# Mutating an antibody Fv against a DUF1330 protein

The target is a DUF1330 domain-containing protein from Gammaproteobacteria.

Target sequence: MNKKGYLLAELTITDPSVFYEDYMTKVKPILKKFEAKFLVATDSPEVIEGERVVPRVIFLEFSSVEKAREFYYSPEYEDIIDFRFKSSSAHLYILDGLPG

Starting Fv, numbered sequentially along each chain: VH: QVQLVQSGAEVKKPGASVKVSCKAFGYTFAFHAMHWVRQAPGQGLEWVGWIIPYNGRTRYAQKFQGRVTMTRDTSISTAYMELSRLRSDDTAVYYCARSGNHFQPYFKSWGQGTMVTVSS VL: DIQMTQSPSSVSASVGDRVTIACQASQYVSHLLNWYQQRPGKAPQLLIYAASNLQSGVPSRFSGSGSGTDFTLTINSLQPEDFATYYCQQKSKKPYTFGGGTKLEIK

Here is the predicted structure of the unmutated complex.
């Protein structure tokens, strides 16, 4: 009965150098600290329906929705989130999982 | 609809403290950073700091570090800014402002402002 | 801290004129630059975010451009309600700093 938490991000990368060299290098250790699992990380999602362009999808699993929030609001993430804002635009969601 | 309602004007003497409140309506208070911005009479805008209501974390502009304390009470959806050891150059209108999402880089909703006057 | 320099500090113009306001950052801010309008006695209101995106409800006569360090707000065909003070703000790096403002006055 372990309800997981999820973080889903739809991203458009506008400065790949900053995104991959500054943001991704710094966020990966932080995600590890919060025990996040990458379920999906793709630069080529297949759009089956709809007209919205979705160039990159990240889907993360956390042990709970509270853990996902702890990651997002953490001082570690706060210190580096501006690199993501400089280098991309996003729709980002934290989702409460169904009982499992 | 999002609305931010601030406490009324304050008149203080140098050396005193002031605590301004900002009550939030129309959104989930815990999930959006609350920023404080001040404006001295006839002057521009100056960012003071922020609080994350979810966990109470704060960041202050270095200029205010040591004199400002930001707090919140999530049960009444209210943020507070307290400024201590007031000086005459702290006379300003103090605004609370909420971003569109927690770390979004723009202030979509603003309170009406609270005038704080510091005079001998 | 990133310093934001606005120019001019004031401008006089007539209804129907085109006005441009410049904003320069002391460091690279990408496109993380916002514009606010403040009418006398009122709180600032968001006009443009991320350099060029109009906030919902903002008339199309307003436009923003620029990236990196140099940004411009343009108002085409001024209306009476546009006479206000305009502020830029960077949100690339804390503290989120504002320009000194540009007061737009009726000629």
């Amino acid at each position: 009965m372990n309800k997981k938490g999820y973080l889903l991000a739809e991203l458009t990368i506008t400065d790949p150098s900053v995104f991959y060299e500054d943001y991704m290098t710094k966020v990966k250790p932080i995600l590890k600290k919060f025990e996040a699992k990458f379920l999906v990380a793709t630069d080529s999602p297949e759009v089956i329906e709809g007209e919205r362009v979705v160039p990159r999808v990240i889907f993360l699993e956390f042990s709970s929705v509270e853990k996902a929030r702890e990651f997002y609001y953490s001082p570690e993430y706060e210190d580096i989130i501006d690199f993501r804002f400089k280098s991309s635009s996003a729709h980002l969601y934290i989702l409460d999982g169904l009982p499992g | 609809q999002v609305q931010l309602v601030q406490s009324g004007a304050e008149v203080k003497k140098p050396g005193a403290s002031v605590k301004v409140s900002c009550k939030a309506f129309g959104y989930t208070f815990a999930f959006h950073a609350m920023h404080w911005v001040r404006q001295a009479p006839g002057q521009g805008l100056e960012w003071v700091g922020w609080i994350i209501p979810y966990n109470g974390r704060t960041r202050y502009a270095q200029k205010f570090q040591g004199r400002v304390t930001m707090t919140r009470d999530t049960s009444i959806s209210t943020a507070y800014m307290e400024l201590s050891r007031l000086r005459s150059d702290d006379t300003a209108v103090y605004y609370c402002a909420r971003s569109g999402n927690h770390f979004q880089p723009y202030f979509k909703s603003w309170g009406q402002g609270t005038m704080v006057t510091v005079s001998s | 801290d990133i310093q934001m320099t606005q120019s001019p500090s004031s401008v006089s113009a007539s209804v129907g004129d085109r006005v441009t306001i410049a904003c320069q950052a002391s460091q690279y801010v990408s496109h993380l630059l916002n514009w606010y309008q403040q009418r006398p006695g009122k709180a600032p209101q968001l006009l443009i975010y991320a350099a060029s995106n109009l906030q919902s409800g903002v008339p199309s006569r307003f436009s923003g451009s620029g990236s990196g360090t140099d940004f411009t707000l343009t108002i085409n065909s001024l209306q009476p309600e546009d006479f206000a003070t305009y502020y830029c703000q960077q949100k690339s790096k804390k503290p989120y700093t504002f320009g000194g403002g540009t007061k737009l006055e009726i000629k």

All structures and binding effects here are predictions from modelled interfaces, not measurements.

## VH F31D

Aspartate replaces a phenylalanine in CDR-H1. The starting Fv, our first reference, has no reliable placement on the target, so the ring's contacts are unknown.

Scored against the target, the variant shows a predicted loss in affinity. Its placement is also uncertain, leaving no contacts to explain the drop.

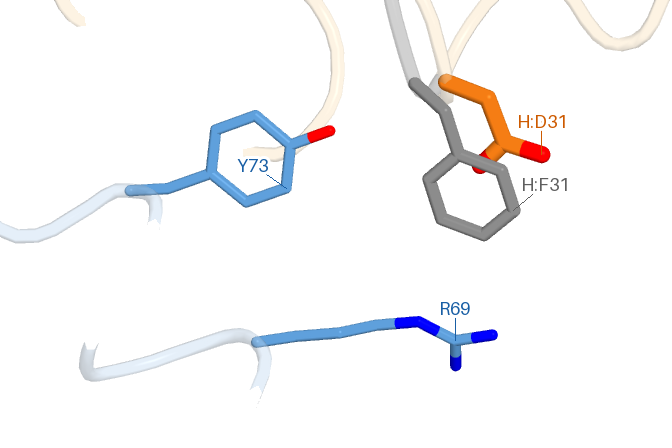
VH F31D near target R69 and Y73, with the old side chain gray, the new one orange and target residues blue. These views use one predicted model apiece and draw its polar contacts as dashes; the description keeps to bonds found in a majority of the models.

## VH R59L and VL H31Y

A CDR-H2 arginine becomes leucine and a CDR-L1 histidine becomes tyrosine. Neither original residue has known partners.

Checked in silico, the pair looks like a downgrade. The complex remains unresolved, and either mutation could be responsible.

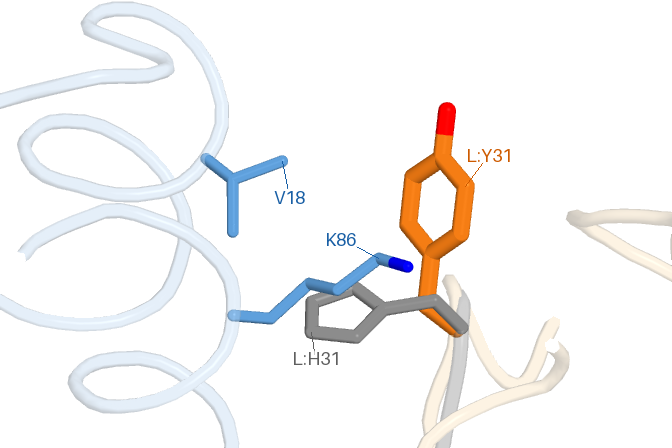
VL H31Y near target V18 and K86, with the old binder overlaid on the new pose.

## VH F103P

Proline replaces a CDR-H3 phenylalanine whose contacts cannot be assigned.

In the modelled complex, this is an affinity-reducing change. Proline restricts the backbone and removes its amide hydrogen, but without a dependable pose the cause stays open.

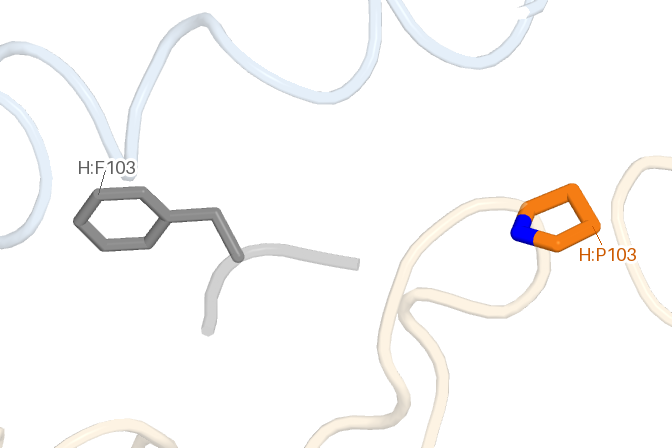
VH F103P, with the old binder overlaid on the new pose and no target residue close enough to draw.

## VH R59L

The arginine-to-leucine mutation now comes alone, again on the unplaced starting Fv.

Predicted affinity probably sinks below the reference. The positive charge may matter, though no trustworthy contacts emerge to show why.

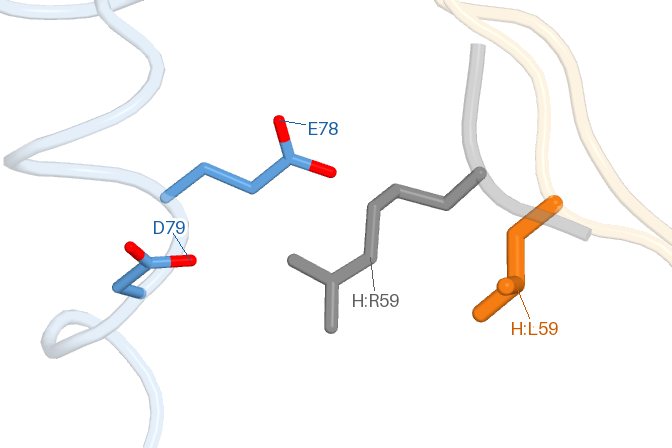
VH R59L beside target E78 and D79.

## VH H102G

Glycine removes the side chain of a CDR-H3 histidine with no established contacts.

Carrying VH H102G, the binder is improved in predicted binding and becomes the reference. It now adopts a defined pose, with VH G102 just grazing target Y72 and Y73. The histidine may have crowded these rings, or glycine may let the loop bend into a better fit.

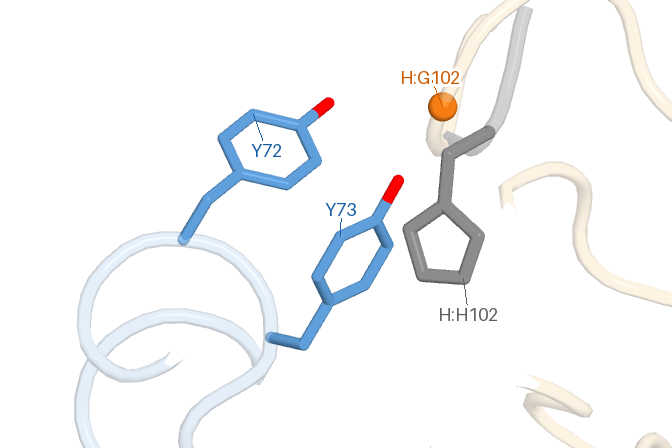
VH H102G beside target Y72 and Y73.

## VH Y54W and VH F103W

Two aromatics grow into tryptophans. VH Y54 rests against target R69 and Y73. VH F103 nestles among target Y72, Y73, E78, I81 and F85, its backbone hydrogen-bonding to Y72.

Scored against the target, the variant shows essentially no change in predicted affinity, and the reference stands. VH W54 adds contact with target E70, and VH W103 adds a hydrogen bond to the target Y72 backbone. However, VH F31 stops packing against target Y73, and VH N55 loses its hydrogen bond to that residue's backbone. The gains and losses may cancel.

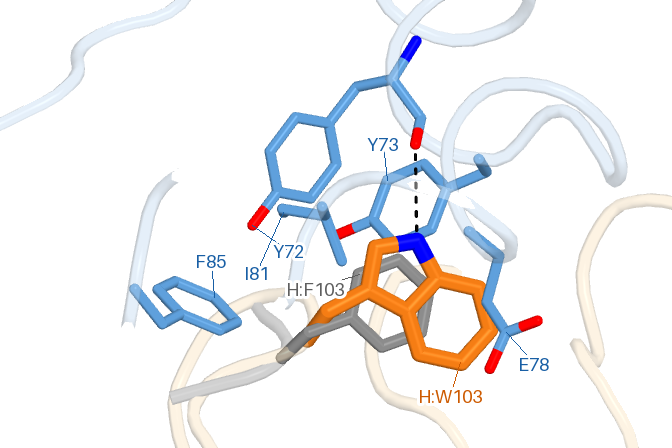
VH F103W among target Y72, Y73, E78, I81 and F85.

## VH R59K

Lysine replaces the arginine that forms salt bridges with target E78 and D79.

Checked in silico, this looks like a wash, so arginine stays. Lysine keeps both bridges, and VH R57 gains one to target D79. Given the earlier loss with leucine, positive charge seems more important here than exact shape.

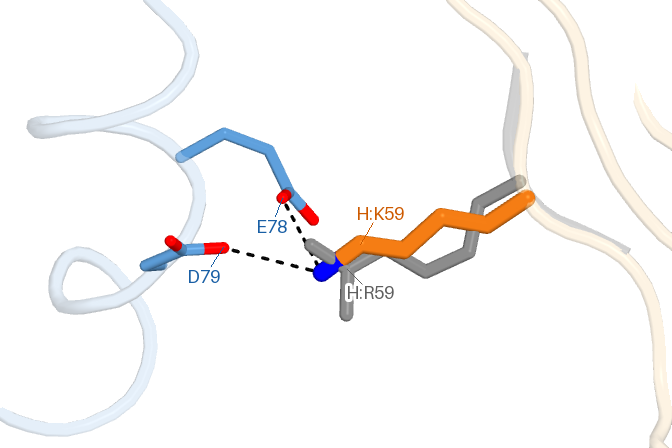
VH R59K beside target E78 and D79.

## VH Y54D

Aspartate replaces the CDR-H2 tyrosine lying against target R69 and Y73.

For the modelled complex, this is a strongly affinity-reducing change, and the binder no longer has a reliable pose. An acid might seem a natural partner for target R69, but it probably cannot replace the ring's broad surface, and nearby target E66 and E70 may repel it.

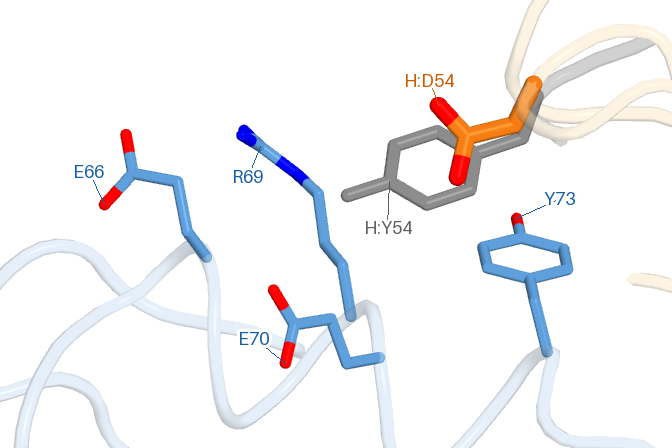
VH Y54D overlaid on the earlier design's pose, near target E66, R69, E70 and Y73.

## VH R57H

This CDR-H2 arginine leans on target P75 and forms a salt bridge with E78. Histidine offers a shorter, mostly neutral ring.

Predicted affinity probably rises above the reference, and the mutation is carried forward. Histidine keeps the target P75 contact but gives up the bridge, so the contacts alone do not explain the gain. Perhaps a compact ring settles against proline more readily than a flexible chain does.

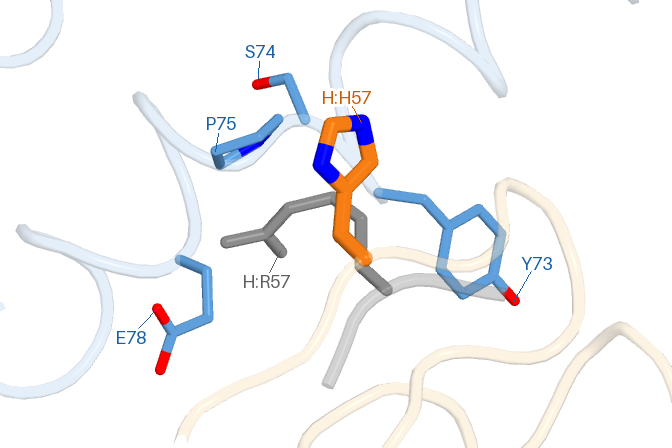
VH R57H near target Y73, S74, P75 and E78.

## VH F31D on the current reference

Aspartate is tried again, now with a defined interface. VH F31 lies against target R69 and Y73, and its backbone hydrogen-bonds to Y73.

Carrying VH F31D, the binder is impaired in predicted binding. Aspartate keeps the backbone bond and makes a salt bridge with target R69, but the packing disappears. The charge pair apparently offers less than the ring does.

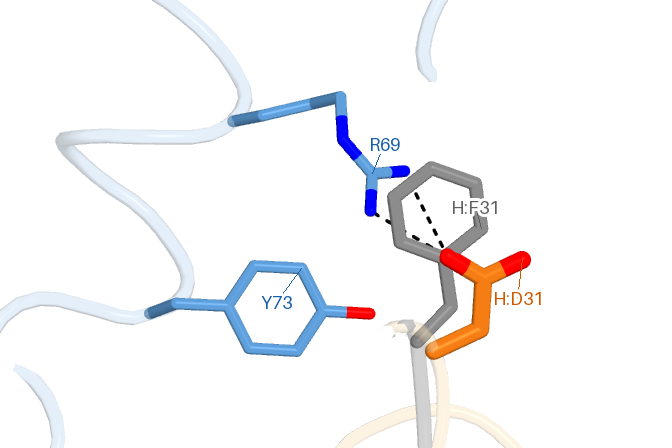
VH F31D beside target R69 and Y73.

## VH F103R

Arginine replaces the phenylalanine surrounded by target Y72, Y73, E78, I81 and F85.

Scored against the target, the variant shows a large loss in predicted affinity, and its placement becomes uncertain. Despite target E78, this patch is mostly hydrophobic, so burying a charge there is likely costly.

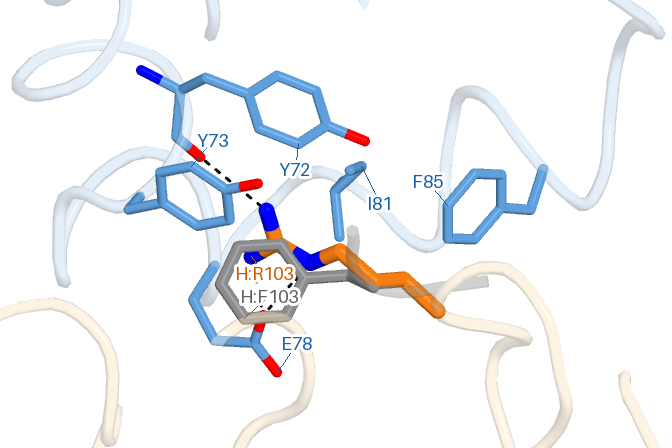
VH F103R with target Y72, Y73, E78, I81 and F85.

## VH F103L

The same phenylalanine, in the same largely nonpolar patch, becomes leucine.

Checked in silico, this looks like an upgrade, and it becomes the reference. Leucine keeps the backbone hydrogen bond to target Y72 and touches Y72, Y73 and I81, but no longer E78 or F85. Lost contacts do not explain a gain, though a smaller hydrophobic side chain may fit with less strain.

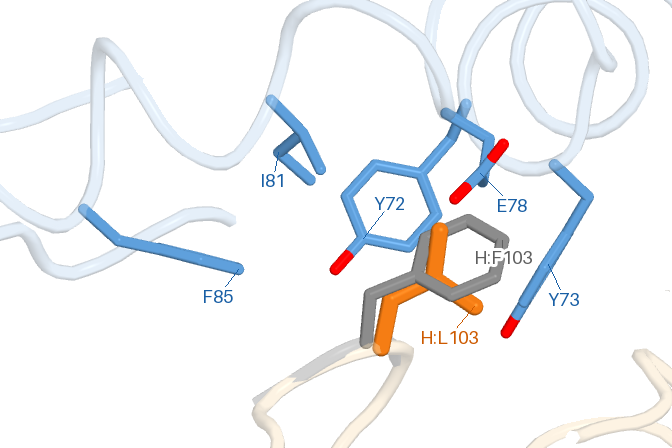
VH F103L with target Y72, Y73, E78, I81 and F85.

## VL S92K

Lysine replaces a CDR-L3 serine that only brushes target D82 and K86.

In the modelled complex, this is an affinity-reducing change. The new lysine sits close to target K86, and VL S30 loses its hydrogen bond to that residue's backbone. Repulsion between the positive charges is the likely cause.

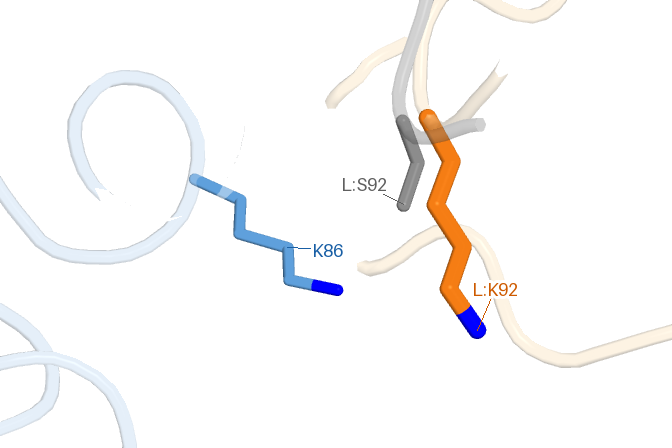
VL S92K beside target K86.

## VH H57F and VL L32I

In the current reference, VH H57 touches target P75 and E78 and hydrogen-bonds to E78, while VL L32 in CDR-L1 rests on target F85 and K86. They become phenylalanine and isoleucine, respectively.

Predicted affinity probably stays level with the reference, and neither mutation is kept. Both preserve the packing. The VH H57 hydrogen bond disappears, but VH W50 forms one to target E78, which may compensate.

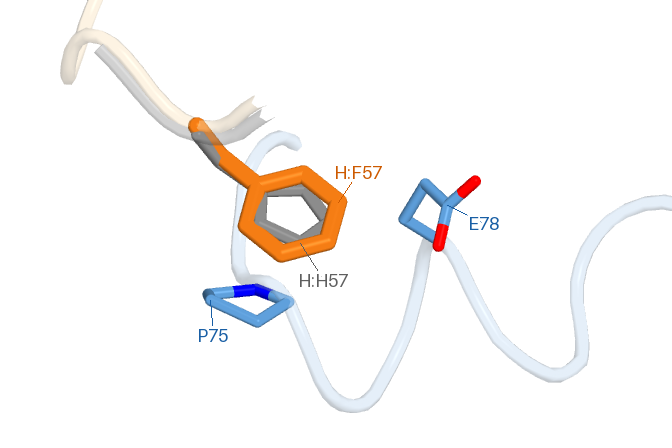
VH H57F beside target P75 and E78.

## VH F31Y

Tyrosine adds a hydroxyl to the ring lying against target R69 and Y73.

Carrying VH F31Y, the binder is about unchanged in predicted binding, so phenylalanine stays. Tyrosine retains the existing contacts and adds a hydrogen bond to target R69. That bond may merely replace ones made with water, leaving the ring to do the work.

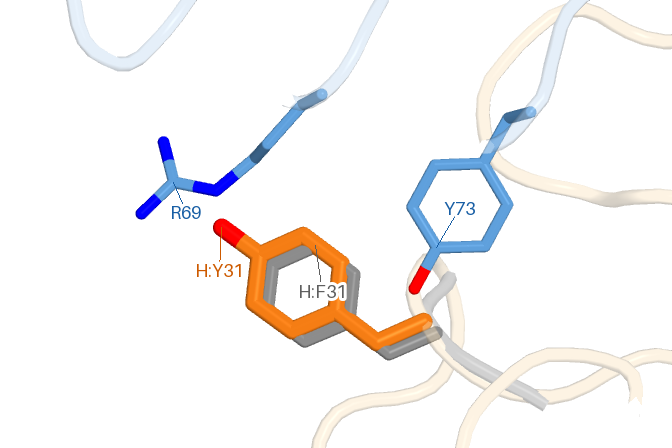
VH F31Y beside target R69 and Y73.

## VH Y54R and VH H57V

Arginine replaces the tyrosine on target R69 and Y73, and valine replaces the histidine on target P75 and E78.

Scored against the target, the pair shows a large loss in predicted affinity, with no dependable pose. Losing the VH Y54 ring would fit the earlier aspartate result, and arginine could repel target R69. Valine also removes a ring, however, and the effects cannot be separated.

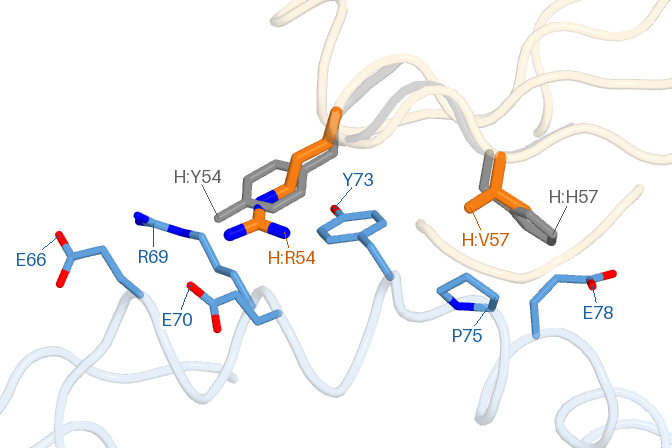
VH Y54R and VH H57V overlaid on the earlier design's pose, near target E66, R69, E70, Y73, P75 and E78.

## VL L32Q and VL K91G

Glutamine replaces the leucine on target F85 and K86, and glycine replaces a CDR-L3 lysine that scarcely reaches target D82.

Checked in silico, the pair looks like an upgrade, and both mutations join the reference. VL Q32 keeps the packing and hydrogen-bonds to the target F85 backbone, while VL G91 still hardly meets target D82. VH L103 also gains contact with target F85. The new bond, the removal of a bulky lysine, or both could be helping.

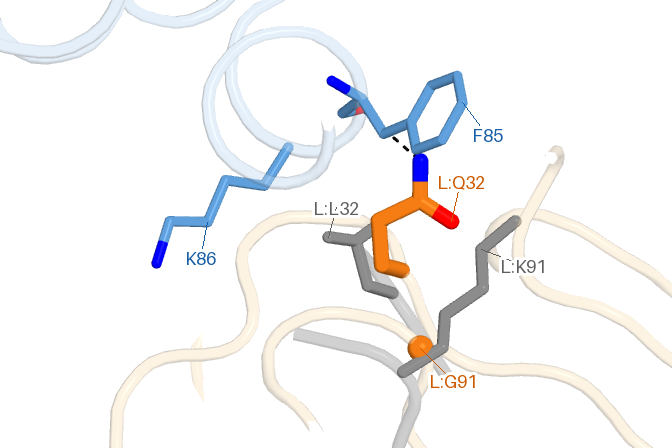
VL L32Q and VL K91G near target F85 and K86.

## VH H57W

Tryptophan replaces the histidine that touches target P75 and E78 and hydrogen-bonds to E78.

In the modelled complex, this is an affinity-neutral change, so histidine stays. Tryptophan makes the same contacts, and VH W50 gains a hydrogen bond to target E78. The site seems to accept a larger ring without rewarding it.

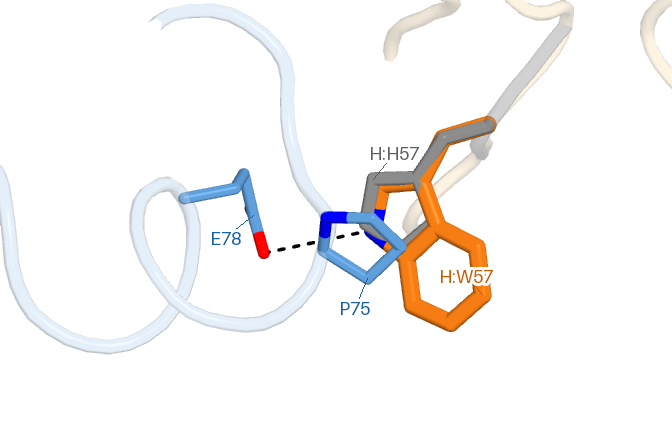
VH H57W beside target P75 and E78.

## The best design and what the predictions favor

The best design carries VH R57H, H102G and F103L with VL L32Q and K91G. Its predicted binding is far better than the starting Fv's, and its interface is modelled with confidence.

Final Fv: VH: QVQLVQSGAEVKKPGASVKVSCKAFGYTFAFHAMHWVRQAPGQGLEWVGWIIPYNGHTRYAQKFQGRVTMTRDTSISTAYMELSRLRSDDTAVYYCARSGNGLQPYFKSWGQGTMVTVSS VL: DIQMTQSPSSVSASVGDRVTIACQASQYVSHQLNWYQQRPGKAPQLLIYAASNLQSGVPSRFSGSGSGTDFTLTINSLQPEDFATYYCQQGSKKPYTFGGGTKLEIK

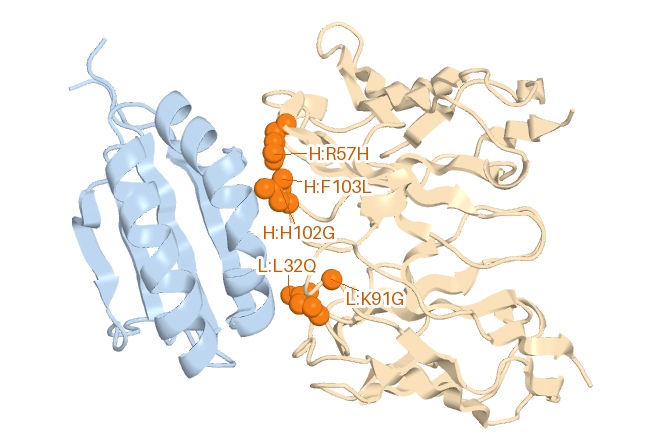
The final complex, with the target pale blue, the binder pale orange and side chains that differ from the start as orange spheres.

At the center, the predictions favor a hydrophobic residue at VH 103 against target Y72, Y73, I81 and F85. Leucine does best among those tried, with glycine beside it at VH 102.

Around target R69 and Y73, they favor aromatic rings at VH 31 and VH 54. A ring also suits VH 57, against target P75, while VH 59 is best kept positive for target E78 and D79.

On the light chain, they favor glutamine at VL 32 together with glycine at VL 91. In the final model, VL S30, H31 and Q32 hydrogen-bond to the target backbone at F85 or K86. VL K94 and Y96 engage target D82, though no variant tests them.

The predictions argue against trading the rings at VH 31 or VH 54 for charges, putting arginine or proline at VH 103, and placing lysine at VL 92 beside target K86. They reward good fit more consistently than an extra hydrogen bond or salt bridge.